# Mutating a nanobody against a SusC/RagA outer membrane protein

The target is a TonB-linked outer membrane protein of the SusC/RagA family from Marinilabiliaceae, and the sequence used may be a single domain of it. The site lies across a set of strands and their adjoining loops, where aromatic side chains sit among polar and charged ones. All structures and binding effects here are computed rather than measured, and may be mistaken.

Target sequence: MRILGERKIKLLILSLIICASCAREAYNISFNGVIVDEETNCPVPLSSIQSFCLYQQNIDESASQKVSTLSDSLGQFHIKFDKGYRVSMTVEASDYENKFLQFKPYNSQKPDTIYLKRKHVYQTSTAPIRVDEASPE

Starting nanobody: QVQLVESGGGLVQAGDSLRLSCAASGRDFEYYNMGWFRQAPGKERERVASINWIIDKTDYADSVKGRFTISRDNAKRTLYLQMNTLKPEDTAVYYCAAQDDDEYDYWGQGTQVTVSS

The two are predicted to dock like this:
């Protein structure tokens, strides 16, 4: 009985851990963000944001809700999901490296700033040859 | 929550090609970022290639860019690494890995690739 009871208890604990993980969904998920250039801190308008919220479809499978939007003239965006336990998003903008984010929606933060890094620009050095004057003047 | 098993390694000659496979079991394969890593004897493990689950964006280490191709088949729950123009420097144990959150938390046991000159 004791050995059998311990296995039942361990199985129950494992089942509760799995169920708690699967049942940990947020509802009415909402967050705002702003897309900015990481070097200039200027807003990046017309950034394409594709976002997915993963939710439990049944005990064995997840499904996702997709939301796509663009950042506005101030680089701002707003996203809503009905429910889920993991949000993933990509941010794409001309001349910027793609940005991927993934987080748990239990602690929505507002506002959320997303920094984009410019692509390596093919740049010819055109700096003029300058002789700085001696001593700070 | 996901189990990964690599296959397709072996002994080949420089210039040859190999295709590695990573069979996944468990739930939600299509929602993981996936990657191939390798570790040569006496070296730290390094990322070889990765693939993003949303947009199939791939990324490669400079040492393999143009020679290796990562791909995935969600219906077969399989990740691939096509390795062309193999060099002795590619000799390593190759690992398949899956990223649920910020880090690669799920790892296979590895498959040996040995490239002789």
């Amino acid at each position: 009985m004791r050995i059998l009871g311990e296995r039942k208890i361990k199985l129950l604990i494992l089942s509760l851990i799995i169920c708690a993980s699967c049942a940990r969904e947020a509802y009415n998920i909402s967050f705002n963000g702003v897309i900015v250039d990481e070097e200039t801190n200027c807003p990046v308008p017309l950034s394409s944001i594709q976002s997915f919220c993963l939710y439990q479809q049944n005990i064995d499978e997840s499904a996702s809700q997709k939301v796509s939007t663009l950042s506005d003239s101030l680089g701002q965006f707003h996203i809503k999901f009905d429910k889920g336990y993991r949000v993933s998003m990509t941010v794409e903008a001309s001349d910027y490296e793609n940005k991927f984010l993934q987080f748990k929606p239990y602690n929505s933060q507002k506002p959320d700033t997303i920094y984009l890094k410019r692509k390596h620009v093919y740049q010819t050095s055109t700096a003029p040859i300058r002789v700085d004057e001696a001593s700070p003047e | 929550q996901v189990q990964l098993v690599e296959s397709g390694g072996g002994l080949v000659q420089a210039g040859d090609s190999l295709r590695l496979s990573c069979a996944a079991s468990g739930r939600d394969f299509e929602y993981y970022n996936m990657g191939w890593f390798r570790q040569a004897p006496g070296k730290e493990r390094e990322r070889v290639a990765s693939i993003n689950w949303i947009i199939d964006k791939t990324d490669y280490a400079d040492s393999v860019k143009g020679r290796f191709t990562i791909s995935r088949d969600n219906a077969k729950r399989t990740l691939y690494l096509q390795m062309n123009t193999l060099k002795p420097e590619d000799t390593a144990v190759y690992y398949c890995a899956a990223q649920d959150d910020d880090e690669y938390d799920y790892w296979g046991q590895g498959t040996q690739v040995t490239v002789s000159s």

Numbering is sequential along each chain, with no antibody scheme applied. In the starting model, the binder's CDR1 lies against target L54 and the I59–S62 stretch. CDR2 covers target F52, S88, T90 and F100, while CDR3 meets target R86, Q102 and K104. Every mutation is in the binder, and each variant is compared with the parent sequence, meaning the best design so far.

## D100I

The verdict on the D100I variant is a much poorer predicted binder. In the parent sequence, D100 of CDR3 forms a salt bridge with target R86, and its backbone hydrogen-bonds to target R86 and Q102. The variant cannot be placed reliably on the target. Isoleucine has no charge to offer the arginine, a likely reason for the loss.

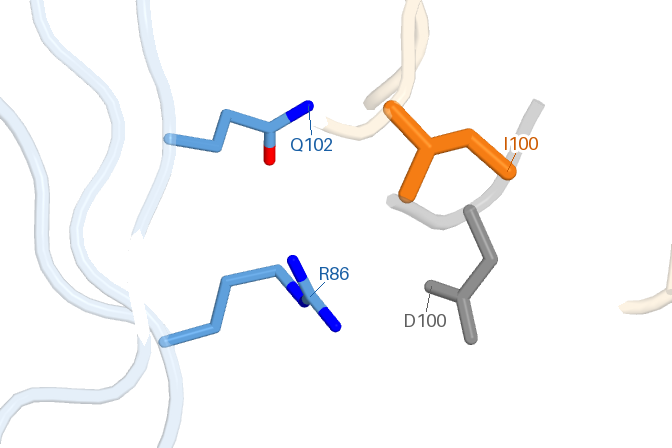
D100I beside target R86 and Q102, with the old side chain gray, the new one orange and target residues blue. Here and below, any dashes link polar atoms that lie close in one sampled model; the discussion ignores those that don't recur across predictions.

## D28I

The D28I mutation compromises predicted affinity. D28, in CDR1, hydrogen-bonds to both the side chain and backbone of target S62. An isoleucine side chain can make neither bond, which may be why no dependable pose emerges.

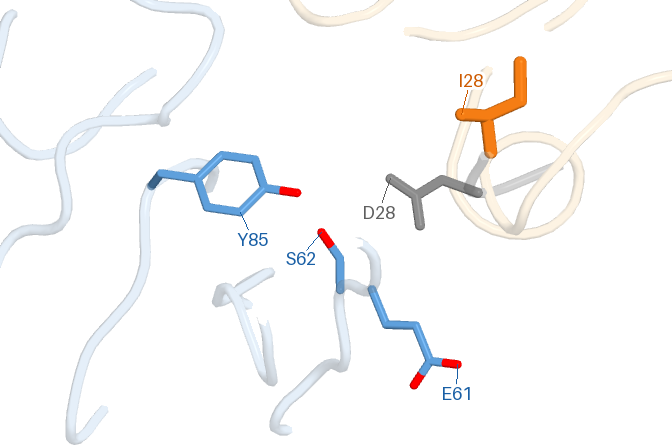
D28I with target E61, S62 and Y85.

## N52V and D56G

For binding the target, N52V with D56G is predicted to be highly beneficial. Both sit in CDR2. V52 rests against target F100, as the asparagine did, and position 56 has no lasting contact before or after. Valine may suit the aromatic ring better, and glycine may ease the loop's turn, but the two effects cannot be separated.

The pose also shifts. Binder R27 gains a hydrogen bond to target Y85 and stops packing against target D60. Binder D28 gives up its bonds to target S62 and settles against target L54, while binder Y31 reaches target F52. Both mutations enter the parent sequence.

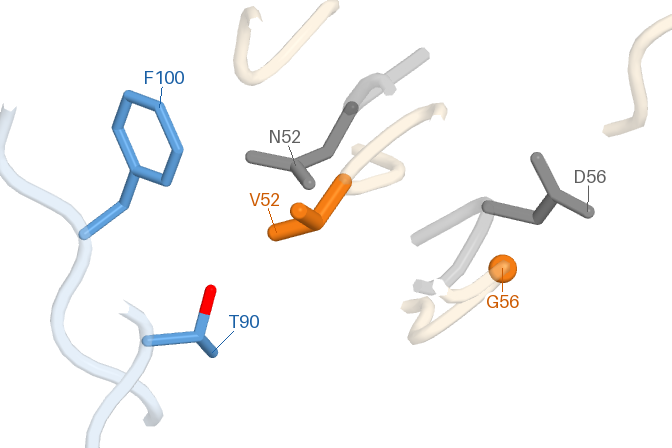
N52V and D56G with target T90 and F100.

## R27Y and Y31S

Judged against the parent sequence, R27Y with Y31S greatly diminishes predicted binding. R27 hydrogen-bonds to target Q56 and Y85. Y31 lies against target F52, L54 and S64, and hydrogen-bonds to that serine. The variant has no trustworthy pose. Losing either the arginine's reach or the tyrosine's broad ring could be responsible.

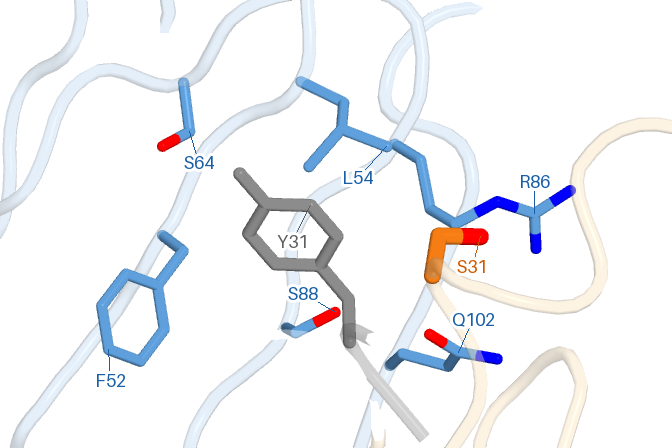
Y31S with target F52, L54, S64, R86, S88 and Q102.

## D101E

With D101E in place, the binder is predicted to bind better. In the parent sequence, D101 of CDR3 only grazes target F100, L101 and Q102. Glutamate keeps the charge and adds a methylene, and that reach plausibly lets it pack against target Q102. Binder R27 loses its hydrogen bond to target Y85. D101E is carried forward.

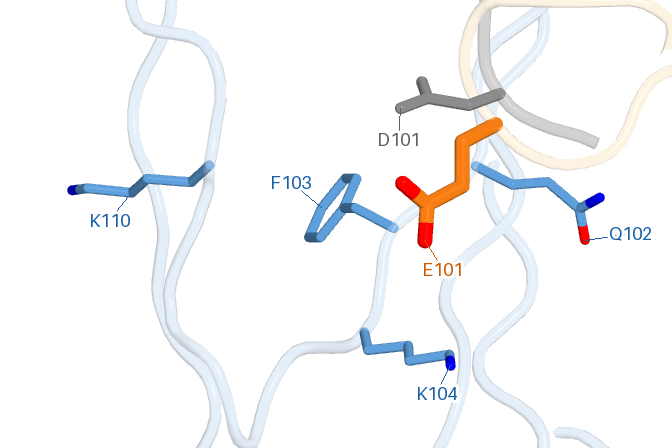
D101E with target Q102, F103, K104 and K110.

## N33S

N33S makes predicted binding weaker. This CDR1 position touches target F100 as either asparagine or serine, so the contacts do not explain the drop. The smaller serine may cover less of the ring.

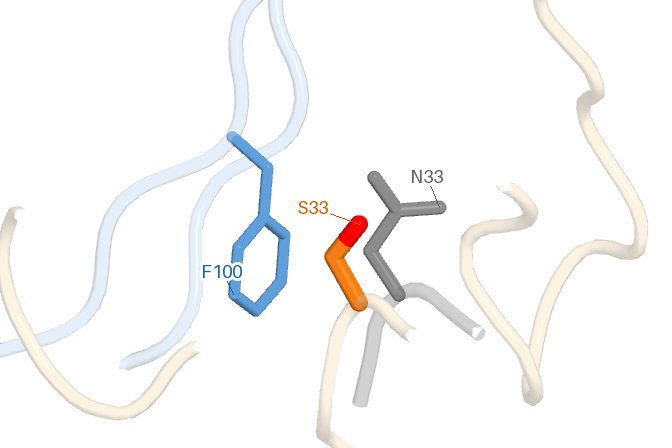
N33S beside target F100.

## D28N

The D28N variant is a severely impaired binder by prediction. D28 now packs against target L54 and Y85 and hydrogen-bonds to target S62 and Y85. Asparagine is nearly the same shape, yet its pose is unresolved. Together with D28I, this suggests that the carboxylate matters, perhaps as a strong acceptor for the target's hydroxyl groups.

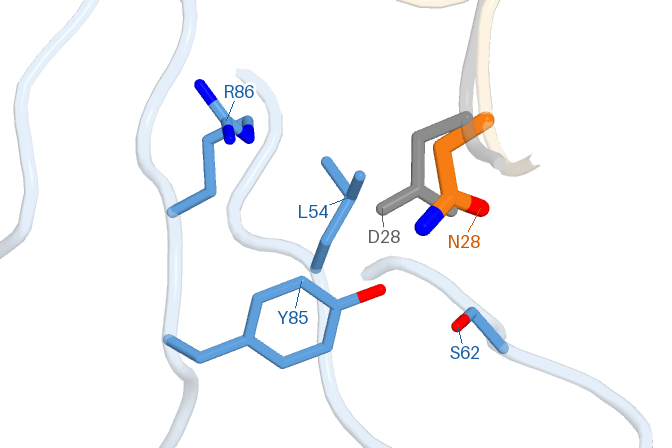
D28N laid onto the earlier design's pose, with target L54, S62, Y85 and R86.

## Q99V

The Q99V mutation sharply reduces predicted affinity. Q99, in CDR3, lies against target F100 and hydrogen-bonds to that residue's backbone, while its own backbone bonds to target Q102. The variant finds no convincing placement. Valine is shorter and lacks the amide, so it probably cannot combine packing with a bond to the target's main chain.

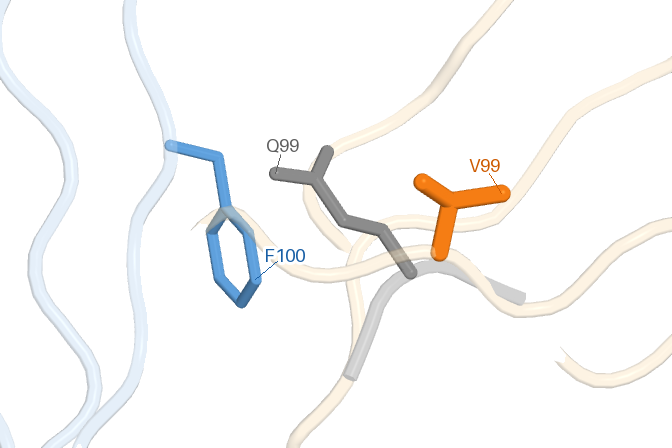
Q99V laid onto the earlier design's pose, beside target F100.

## V52A and D100E

As far as modelled binding goes, V52A with D100E is very detrimental. A52 still touches target F100. E100 keeps the backbone bond to target Q102 but loses the salt bridge to target R86, despite its unchanged charge.

The pose moves, and binder D28 leaves target L54 and Y85. New interactions, including a salt bridge from binder R47 to target E97, do not compensate. The R86 pairing may need aspartate's length, though the smaller alanine could share the blame.

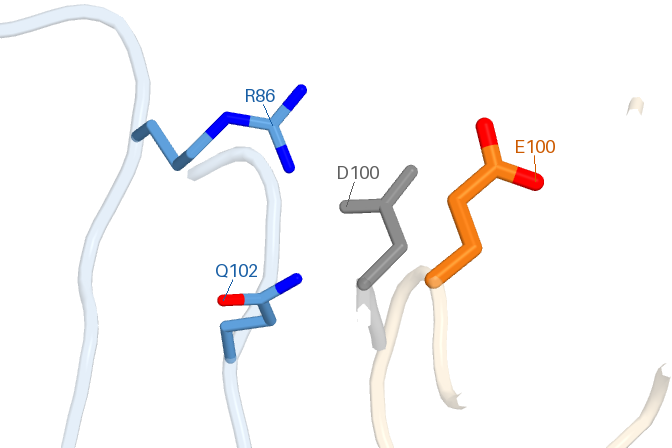
D100E with target R86 and Q102.

## K57E

Relative to the parent sequence, K57E confers far weaker predicted binding. K57, in CDR2, packs against target E92 and N98 and forms a salt bridge with E92. Reversing the charge would set two acids side by side, a likely reason the variant has no reliable pose.

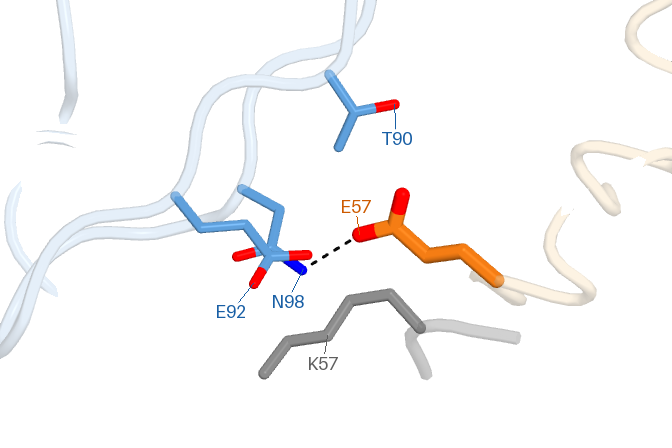
K57E with target T90, E92 and N98.

## Y31H and D59E

With Y31H and D59E in place, the binder is expected to bind much worse. H31 still meets target F52 and L54 but loses both the packing and the hydrogen bond at target S64. In CDR2, E59 gains contact with target N98 and a bond to its backbone, yet stays near the like charge of target E97, as D59 was. The shorter ring at 31 is a plausible cause, although neither mutation is isolated.

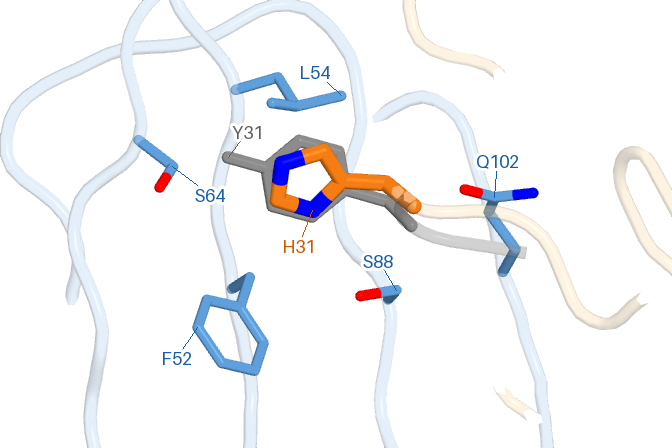
Y31H with target F52, L54, S64, S88 and Q102.

## I55G and E101D

I55G with E101D makes computed binding far weaker. I55, in CDR2, covers target Q50, F52 and T90, whereas glycine holds no steady contact. D101 gains a salt bridge to target K104 and a backbone bond to target Q102.

The pose shifts, taking binder Y31 off target F52 and ending binder D28's packing against target L54 and Y85. E101D undoes an earlier gain, and stripping the isoleucine probably adds to the cost. A new salt bridge does not guarantee a better design.

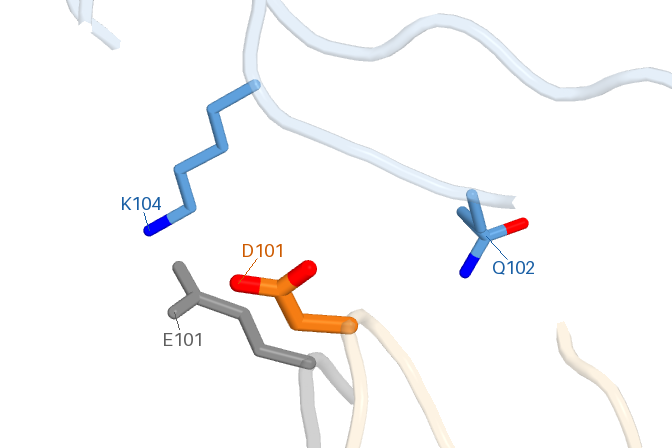
E101D with target Q102 and K104, the old binder laid onto the new pose.

## V52D and K57T

The prediction for the V52D and K57T variant is a greatly impaired binder. D52 remains against target F100, putting a charge beside a nonpolar ring. T57 touches and hydrogen-bonds to target N98 but loses the salt bridge to target E92. The pose changes, and binder D28 again parts from target L54 and Y85. Either mutation could account for the decline.

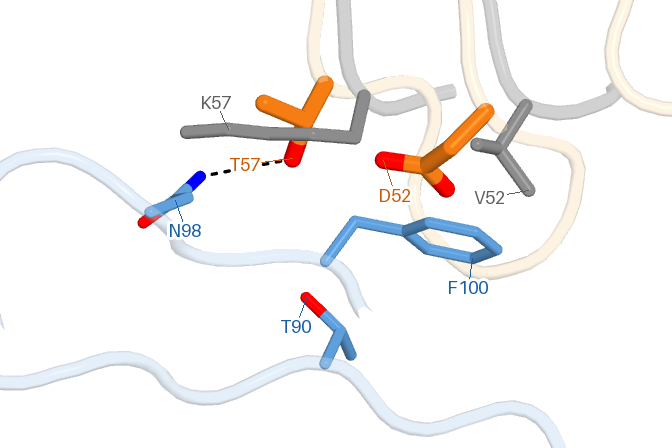
K57T and V52D with target T90, N98 and F100, the old binder laid onto the new pose.

## R27N

The R27N mutation badly compromises predicted affinity. In the current parent sequence, R27 hydrogen-bonds to the backbone of target D60. Asparagine makes no persistent contact, probably because it is too short to reach that loop.

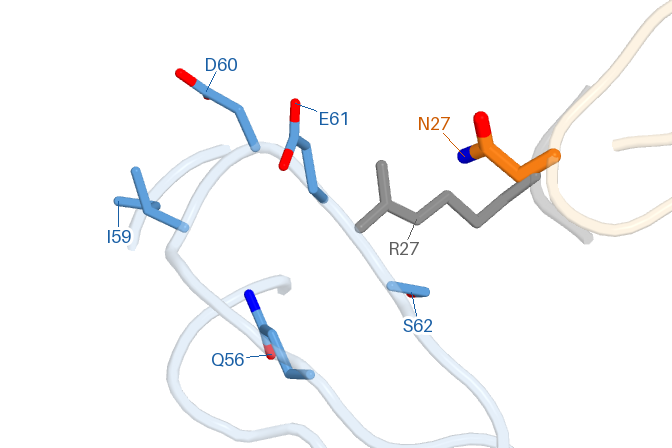
R27N with target Q56, I59, D60, E61 and S62.

## R27H

For predicted binding, R27H is strongly detrimental. Histidine loses the bond to the backbone of target D60 and only brushes target S62 and Y85. Like asparagine, it can donate hydrogen bonds but lacks arginine's length and steady positive charge. Either property may matter beside the target's acidic D60 and E61.

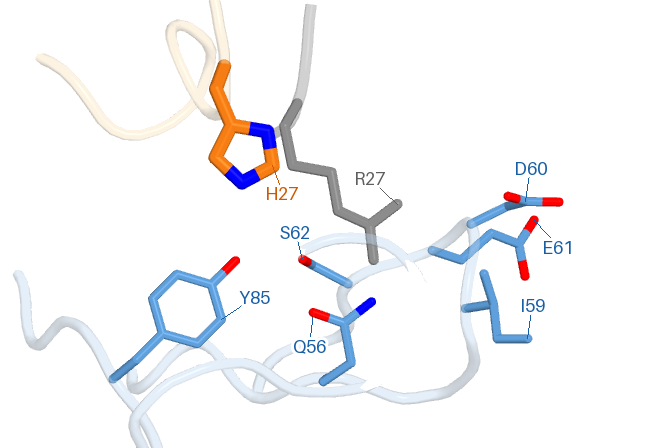
R27H with target Q56, I59, D60, E61, S62 and Y85.

## Y31S and N33D

Against the parent sequence, Y31S with N33D greatly diminishes modelled binding, and the pose is uncertain. Serine removes the ring that spans target F52, L54 and S64. Aspartate introduces a charge where N33 rests on target F100. Both could hurt, and their shares are unknown.

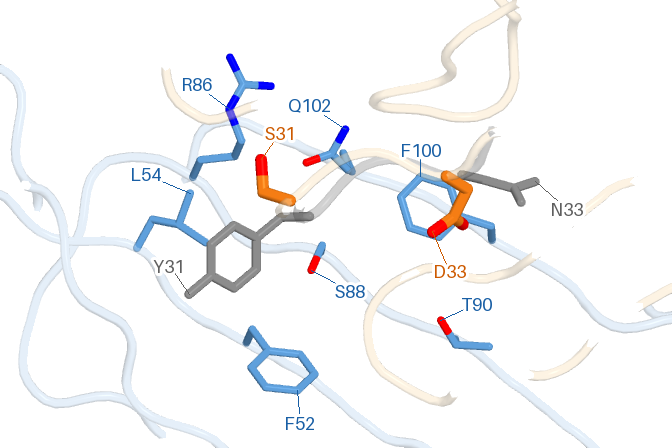
Y31S and N33D laid onto the earlier design's pose, with target F52, L54, R86, S88, T90, F100 and Q102.

## I55L and Q99V

With I55L and Q99V in place, the binder is predicted to bind far worse. No clear pose remains to show whether leucine preserves I55's contacts with target Q50, F52 and T90. Q99V alone already causes a large predicted loss, plausibly through the missing bond to the backbone of target F100, so this variant says little about leucine.

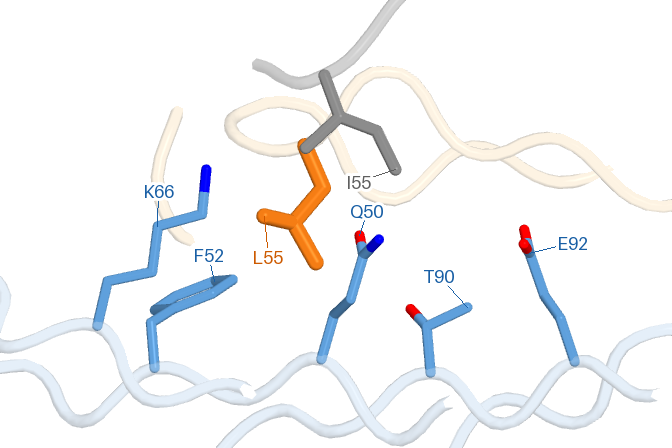
I55L with target Q50, F52, K66, T90 and E92.

## Y31I

Y31I makes predicted binding much weaker, and the variant cannot be positioned with confidence. Isoleucine is hydrophobic, but it lacks the flat ring that lies across target F52 and L54 and the hydroxyl that can bond to target S64. With the serine and histidine variants, this suggests the position needs both breadth and polar reach.

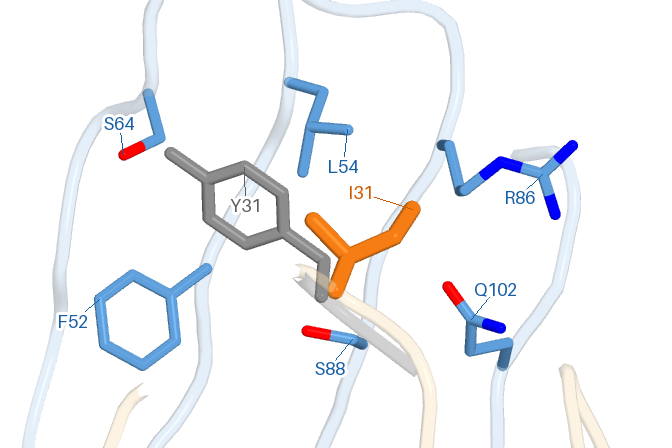
Y31I laid onto the earlier design's pose, with target F52, L54, S64, R86, S88 and Q102.

## The resulting design

The best design overall carries N52V, D56G and D101E. It is predicted to bind far better than the starting nanobody, with moderate confidence in the modelled interface.

Final nanobody: QVQLVESGGGLVQAGDSLRLSCAASGRDFEYYNMGWFRQAPGKERERVASIVWIIGKTDYADSVKGRFTISRDNAKRTLYLQMNTLKPEDTAVYYCAAQDEDEYDYWGQGTQVTVSS

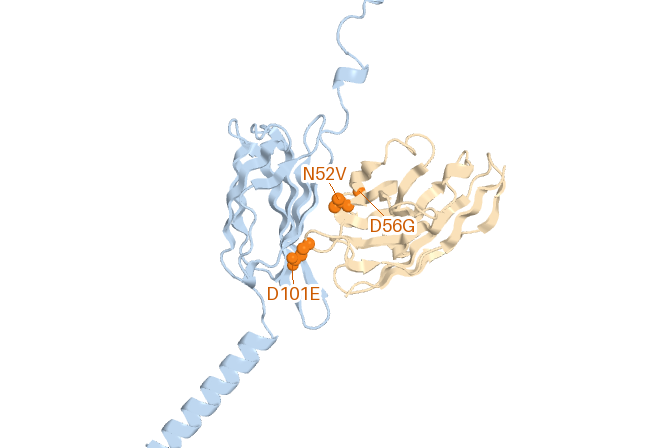
The final complex, with the target pale blue, the binder pale orange and side chains that differ from the start as orange spheres.

## What this target wants from a binder

The predictions favor uncharged cover over the target's phenylalanines. Binder Y31, I54 and I55 meet target F52, and binder N33, V52 and Q99 meet target F100. Tyrosine at 31 and glutamine at 99 also supply hydrogen bonds, and aliphatic replacements fare badly at both. Valine at 52 and glycine at 56 are supported only as a pair.

Around this patch, the predictions favor closely matched polar side chains. These are arginine at 27 for the target D60 backbone, aspartate at 28 for target S62 and Y85, lysine at 57 for target E92, and aspartate at 100 for target R86. At 101, glutamate resting against target Q102 is preferred to aspartate.

The changes to avoid, by these predictions, are shortening binder R27, Y31 or N33, neutralizing binder D28 or D100, and reversing the charge of binder K57. Paired mutations also caution against removing the side chain at 55 or placing acids against target F100. Even a swap as conservative as D28N can carry a large predicted cost.